The target is a bacterial calcineurin-like phosphoesterase domain-containing protein.

Target sequence: MRLGIFSDTHANYEALSAVLESYRHERIDVYYCLGDTVGYGGSPNECADLVRKVAKKTILGNHDAAVAGRMDYSYYYEAARQALDTHAAMLSSENAAWLRSLTYQEKLTDINVDLCHGSPVRLEEFEYIFAPEQARECLPMWNELGHITLIGHSHLCKVFALTPNSVEELPAVDFQLEQGRKYIVSVGSVGQPRDYDNRASYTVYDSDTKRFEFKRVEYDIETAAEKVLRAKLERNFAHRLYIGV

Starting minibinder: RLTIRELAKRLHEAADRYEAAGETPAAREEFFAEVDELFRQSGGSVSGNFTAEEQDVIRDVAERVEEILRR

The predicted pose of the binder on its target:
């Protein structure tokens, strides 16, 4: 079964549209979204509508939780708080209800795949995993982990290979899962890459061959950035789209 | 299209002009309009092939622009 897994769309409709168009030639059987459909960007309803239509399951991200009233964000940076307030006001009642219904985790037990937004440890805390020491905090739950755990949140592409007592960071390139190891993979961001690559990030996992692939697609950054400015959101949220930071 | 080094140079020059103009509200609006245009001129055809040095250069200027945005 070929899974299309994408995350951190952040209301970037142009990036999301390009990703879905690019997926059409990957023979995807099912789509999963790892959360943060809203926040930062200029198109919260358009992205929520499209993700809800396309994804078999969508995981709750921290921006989704904030907008849905399920998380306190009063301590967030003022620009981020303003964007979340704006999105909470803009969302249709249907999309707001959809965000409120999302779960912190999905376990695809038949294919041994786990889905969550941040660290699988203390799911509601949305802790980051972008370094080996953070992945090492997952070792006490080894027996509860799937063969592969797919996460978003950091907006970085990362691969961590785990044994019961060690973590190794691998290059974030296409790879084959091996028996005897478990993996935590950060899939990157559709709408706000932060690795100096401004192209939308998306991934493919083949559960039959156990092959994982990282993908990139160009999109209309100028239109996405203009929508951020038109919505009166922080100018830096538009500027960073051009340079992937 | 601007290269990353040209973008960074022009962003620093725009920030210098803003500071020299006394950081008035009018100068601030001109600065932001110029910054918006400079990012637009950098284009969307970047492939993520920035060298480590180029990443350092753009990070430095992006932090400067962000600090002005917060002020």
């Amino acid at each position: 079964m070929r899974l299309g897994i994408f995350s951190d769309t952040h209301a970037n409709y142009e990036a999301l549209s390009a990703v879905l168009e690019s997926y059409r030639h990957e023979r995807i059987d099912v789509y999963y979204c790892l959360g943060d459909t809203v926040g930062y960007g200029g198109s919260p309803n358009e992205c929520a509508d499209l993700v809800r239509k396309v994804a078999k399951k969508t995981i709750l991200g921290n921006h989704d939780a904030a907008v849905a009233g399920r998380m306190d964000y009063s301590y967030y940076y003022e620009a981020a708080r303003q964007a979340l307030d704006t999105h909470a006001a803009m969302l249709s009642s249907e999309n707001a209800a959809w965000l409120r219904s999302l779960t912190y985790q999905e376990k695809l037990t038949d294919i041994n795949v786990d889905l969550c937004h941040g660290s699988p440890v203390r799911l509601e805390e949305f802790e980051y995993i972008f370094a080996p020491e953070q992945a090492r905090e997952c070792l006490p739950m080894w027996n509860e982990l799937g063969h592969i755990t797919l996460i978003g949140h950091s907006h970085l592409c990362k691969v961590f290979a785990l044994t019961p007592n060690s973590v190794e960071e691998l290059p974030a390139v296409d790879f084959q899962l091996e028996q005897g190891r478990k993996y935590i993979v950060s899939v990157g961001s559709v709408g706000q890459p932060r690795d100096y690559d401004n192209r939308a990030s998306y991934t493919v996992y083949d559960s039959d061959t156990k092959r994982f692939e990282f993908k990139r697609v160009e999109y209309d950054i100028e239109t996405a950035a203009e929508k951020v400015l038109r919505a009166k959101l922080e100018r830096n949220f538009a500027h960073r789209l051009y340079i992937g930071v | 299209r601007l290269t990353i080094r040209e973008l960074a140079k022009r962003l620093h020059e725009a920030a210098d002009r803003y500071e020299a103009a006394g950081e008035t509200p009018a100068a601030r609006e001109e600065f932001f309009a110029e910054v918006d245009e400079l990012f637009r001129q950098s284009g969307g055809s970047v492939s993520g092939n920035f060298t480590a040095e180029e990443q350092d250069v753009i990070r430095d200027v992006a932090e400067r622009v962000e600090e002005i945005l917060r002020r």

Every structure and binding effect here is a computed estimate, plausible but never measured.

What does S42M do to the starting binder, whose Ser42, on helix 2, only grazes target Tyr242?

It is predicted to be helpful, and this mutant becomes the parent, the design on which further substitutions are made and judged. Met42 lightly touches both Tyr242 and Ile243 of the target, so a larger, nonpolar side chain probably suits this hydrophobic spot.

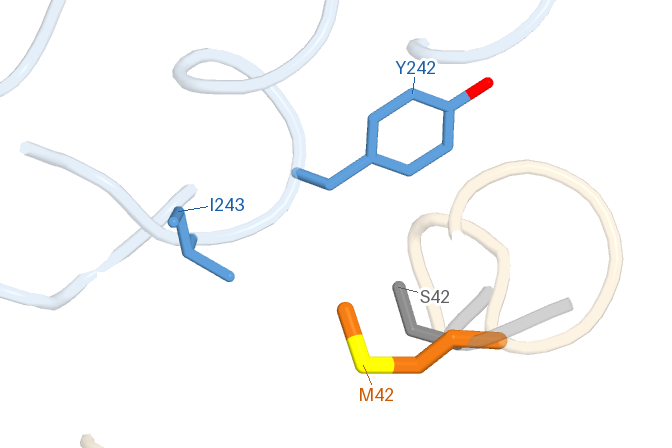
S42M beside target Tyr242 and Ile243, with the old side chain in gray, the new one in orange and target residues in blue. Only one of the repeated predictions is pictured each time, with dashes for its possible hydrogen bonds; the description keeps to bonds found in a majority of the models.

Binder Glu29, on helix 2, forms a salt bridge with target Arg235. How does E29W fare?

Computed binding goes down sharply, and the parent stays. Trp29 merely brushes Arg235, although binder Leu69 gains packing against that arginine. A neutral ring apparently cannot make up for the lost charge pair.

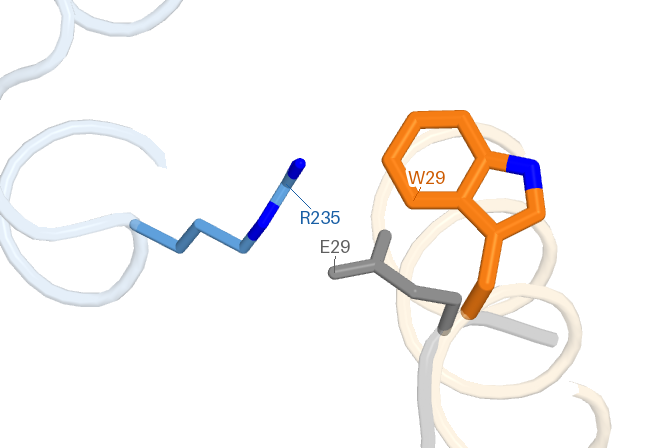
E29W next to target Arg235.

On helix 2 of the binder, Phe39 rests against target His239, Tyr242 and Ile243, while Ser45 has no lasting target contact. What follows from F39N/S45T?

The mutant ranks far lower and cannot be placed reliably on the target. Trading a well-packed ring for a small polar amide is the likely cause, though this pair does not separate the two substitutions.

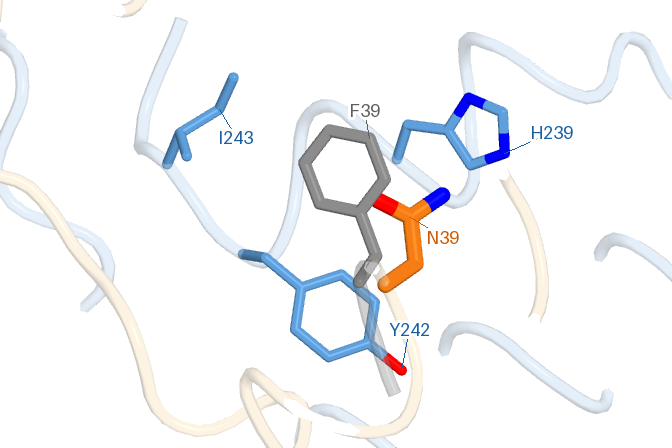
F39N, overlaid on the parent's pose, with target His239, Tyr242 and Ile243.

What about F32R, which replaces a helix 2 ring lying against target Arg235?

It is predicted to be very harmful. The binding arrangement becomes too uncertain to assign contacts, but repulsion between the new arginine and target Arg235 is a reasonable inference.

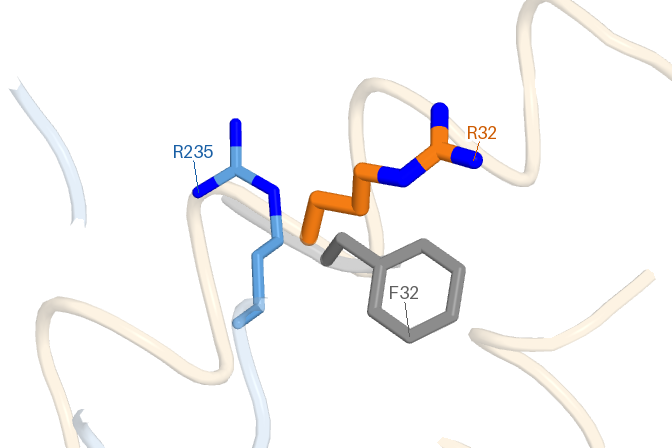
F32R alongside target Arg235.

The parent's Met42 makes glancing contact with target Tyr242 and Ile243. Where does M42I rank?

It ranks about level with the parent, so methionine is retained. Ile42 grazes only Ile243. Binder Arg40 gains packing with target Tyr242, and binder Ser47 a hydrogen bond to target Glu218, while binder Phe39 and Ile58 lose their packing with target Tyr242 and Tyr196, respectively. These shifts may cancel, leaving either nonpolar residue acceptable.

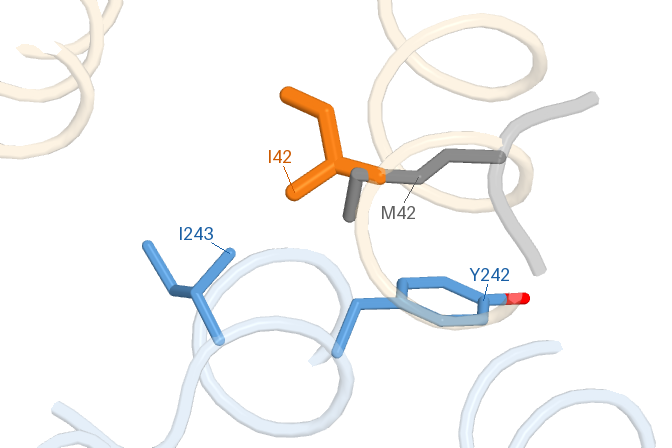
M42I near target Tyr242 and Ile243.

Binder Asn49, in the loop between helices 2 and 3, has no consistent target partner, and Gln55, on helix 3, leans on target Tyr196. What is the effect of N49S/Q55N?

The pair comes out far behind in the prediction. Ser49 skims target Tyr196, Asp197 and Arg199, Asn55 still meets Tyr196, and the backbone of binder Gly48 gains a hydrogen bond to target Asn198. These contacts do not explain the drop.

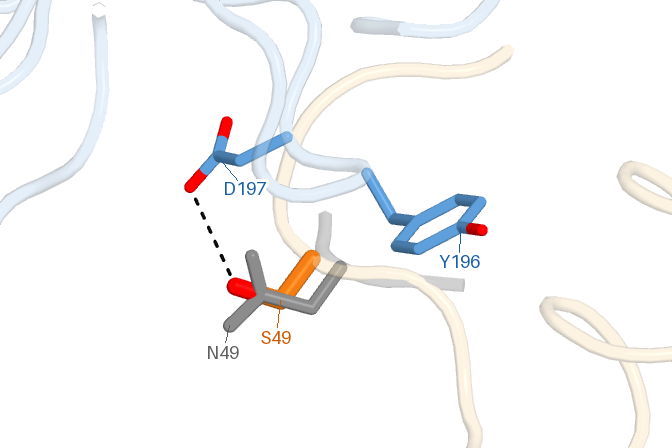
N49S with target Tyr196 and Asp197.

From helix 2, binder Asp36 touches target Leu229, forms a salt bridge with Arg235 and hydrogen-bonds to His239. How does D36S compare?

This mutant is predicted to bind much worse, and no dependable complex emerges. Serine is shorter and uncharged, so it probably cannot link the target's arginine and histidine as the carboxylate does.

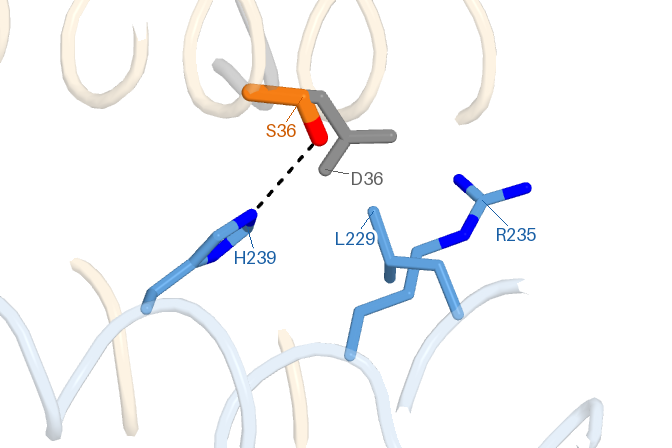
D36S among target Leu229, Arg235 and His239.

What happens with F39N/N49L, which changes the binder ring that meets target His239, Tyr242 and Ile243, along with a loop residue that has no regular contact?

Computed binding goes down steeply, and the binder's placement is uncertain. Two mutants containing F39N have now fared alike with different companions, which casts suspicion on the loss of the ring.

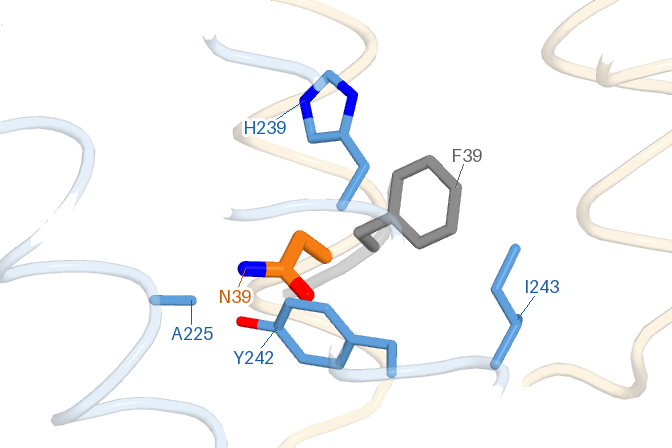
F39N, superimposed on the parent's pose, with target Ala225, His239, Tyr242 and Ile243.

Binder Gly43, on helix 2, just reaches target Glu222 and Tyr242, while Val46 in the binder's loop makes no stable contact. What does G43L/V46K bring?

It ranks much lower, without a trustworthy binding geometry. Leucine may crowd a spot where glycine lets the helix approach closely, but the added lysine could also be responsible.

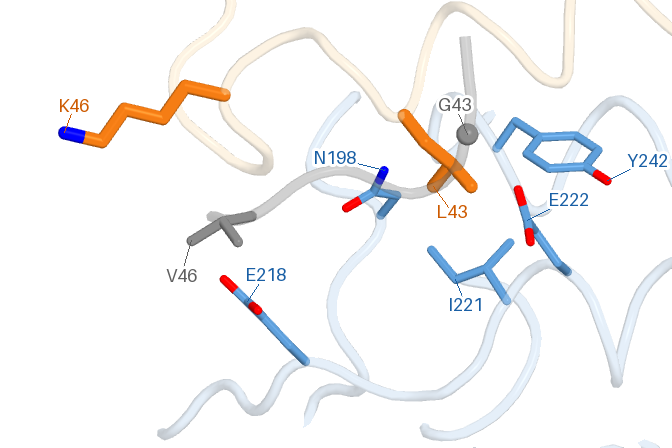
G43L/V46K with target Asn198, Glu218, Ile221, Glu222 and Tyr242.

What does F39D do on its own, putting an acid where the binder's ring sits against target His239, Tyr242 and Ile243?

It is predicted to be strongly harmful, leaving the binder with no clear position on the target. A short, charged side chain is probably costly to bury on this largely nonpolar patch. Together with both F39N mutants, this suggests a need for hydrophobic bulk here.

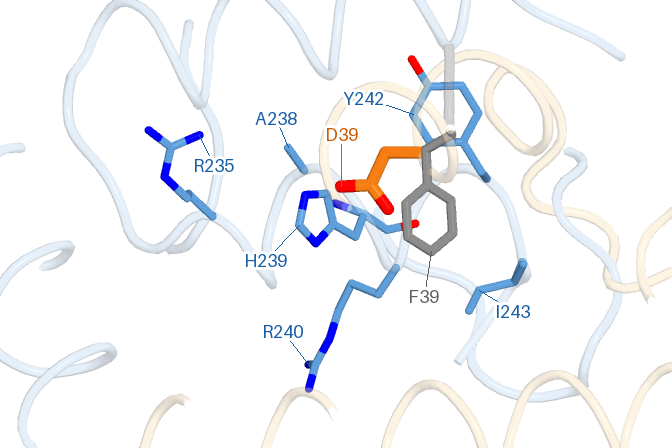
F39D, placed on the parent's pose, with target Arg235, Ala238, His239, Arg240, Tyr242 and Ile243.

How does the parent respond to Q55V, at the helix 3 glutamine that sits against target Tyr196?

The mutant is predicted to bind worse. Val55 still contacts Tyr196, so no lost partner explains the result. Since the earlier mutant containing Q55N also ranks lower, glutamine's greater reach may matter.

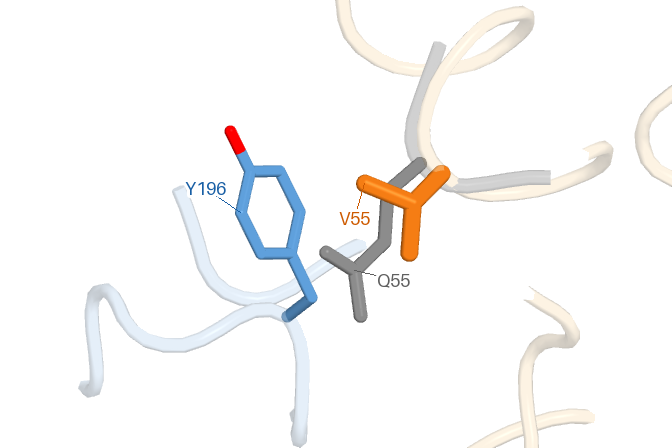
Q55V beside target Tyr196.

In the binder's loop, Phe50 lies against target Tyr196 and Ile243. What comes of F50T?

It comes out far ahead in the prediction and becomes the new parent. Thr50 only brushes Tyr196, but helix 2 gains contacts: binder Arg40 meets target Tyr242, Met42 settles against target Ile243, and the Gly43 backbone hydrogen-bonds to target Asn198. Binder Phe39 loses its packing with Tyr242. The bulky loop ring may have kept helix 2 from seating fully.

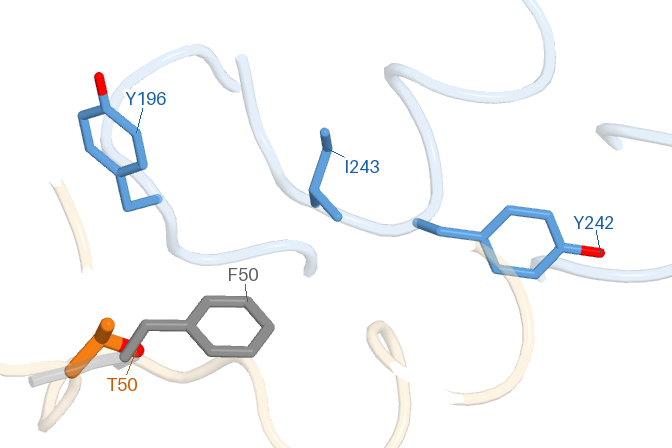
F50T with target Tyr196, Tyr242 and Ile243.

Binder Leu69, on helix 3, contacts target Arg235 and Asn236. Which way does L69E move the prediction?

Computed binding goes down, so leucine stays. Glu69 touches target Glu234 and Arg235 and hydrogen-bonds to the backbone of Arg235 and Asn236. However, its negative charge lies close to that of Glu234, and binder Glu66 loses its salt bridge with target Arg240. Those costs seem to outweigh the new bonds.

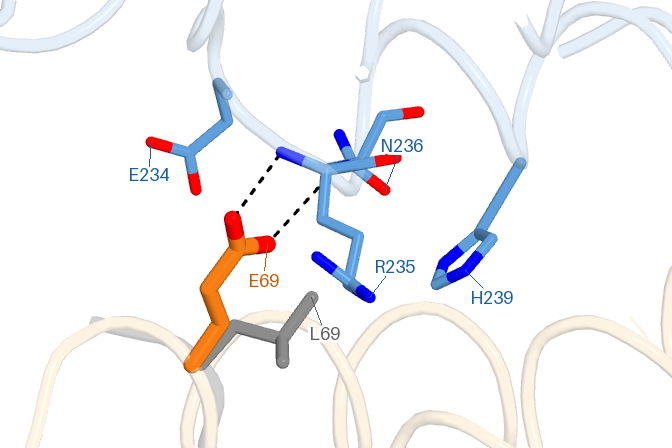
L69E near target Glu234, Arg235, Asn236 and His239.

Binder Phe32 rests on target Arg235, and the backbone of loop residue Gly48 hydrogen-bonds to target Asp197. How does F32E/G48P turn out?

It ranks higher, and both substitutions are carried forward. Glu32 keeps the packing against Arg235 and adds a salt bridge. Pro48 gives up the hydrogen bond and only skims target Asp197 and Arg199, while binder Leu69 loses its packing with target Asn236. Charge pairing would fit both this result and that of F32R, but proline may also stiffen the loop, so neither substitution can take sole credit.

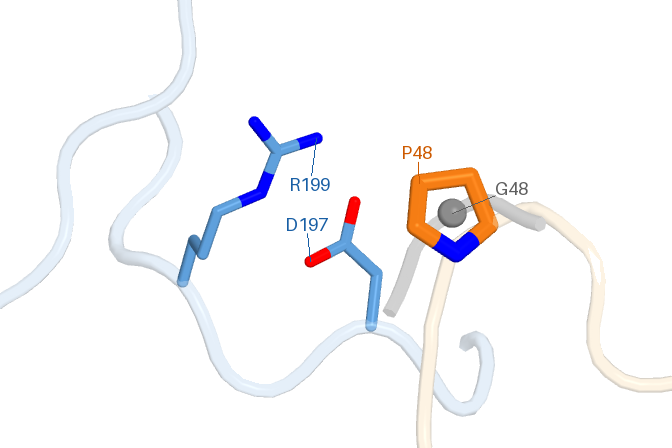
G48P next to target Asp197 and Arg199.

Binder Asp36 pairs with target Arg235 and hydrogen-bonds to His239, while Phe39 now lies against target His239 and Ile243. What is the result of D36L/F39H?

The mutant is predicted to bind far worse, and the parent is kept. Both new residues contact target His239 and Tyr242, and His39 also meets Ile243, but Asp36's salt bridge and hydrogen bond are gone. Binder Glu66 loses its bonds to target Asn236 and Arg240, and binder Ile58 its packing with Ile243, although Leu69 regains Asn236. The added packing apparently cannot replace these polar links, though either substitution could be to blame.

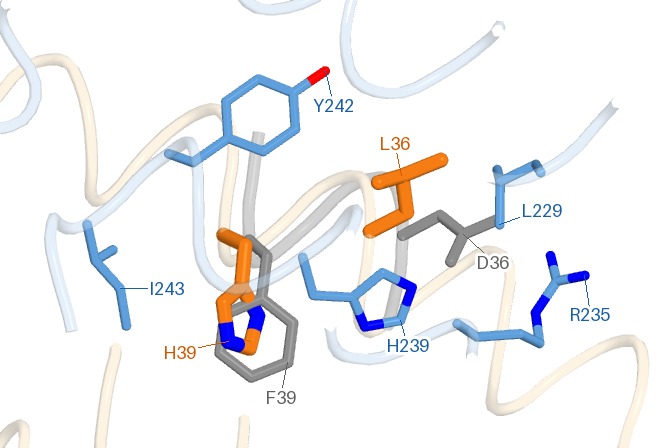
D36L/F39H with target Leu229, Arg235, His239, Tyr242 and Ile243.

The best design overall carries F32E/S42M/G48P/F50T. It ranks far above the starting binder, and its interface is predicted with confidence.

Final sequence: RLTIRELAKRLHEAADRYEAAGETPAAREEFEAEVDELFRQMGGSVSPNTTAEEQDVIRDVAERVEEILRR

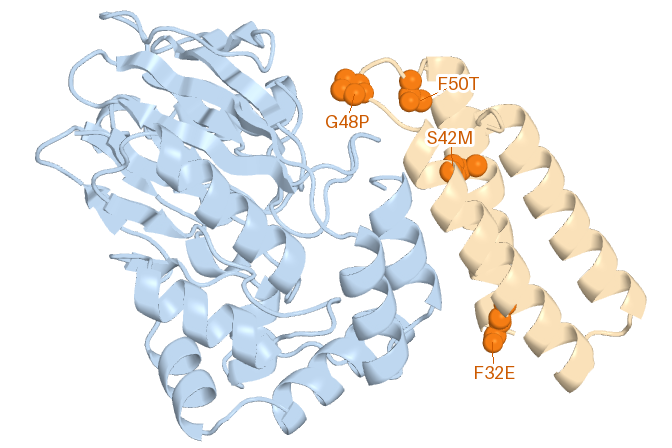
The whole final complex, with the target in pale blue, the binder in pale orange and the side chains that differ from the start as orange spheres.

Against this target, the predictions favor a binder whose helix 2 offers acids to target Arg235: Asp36, Glu29 and probably Glu32. They also favor nonpolar side chains on the patch formed by target His239, Tyr242 and Ile243, with phenylalanine at binder position 39 and methionine or isoleucine at 42. Gly43 and a small residue such as threonine at 50 appear to leave room for that helix to seat. On helix 3, the preferred design keeps Gln55 and Ile58 against target Tyr196, Glu66 paired with target Arg240, and Leu69 against Arg235.

The predictions argue against a positive charge at binder position 32, losing the acid at 29 or 36, a small polar residue at 39, a bulky ring at 50, a shorter side chain at 55, and an acid at 69 beside target Glu234.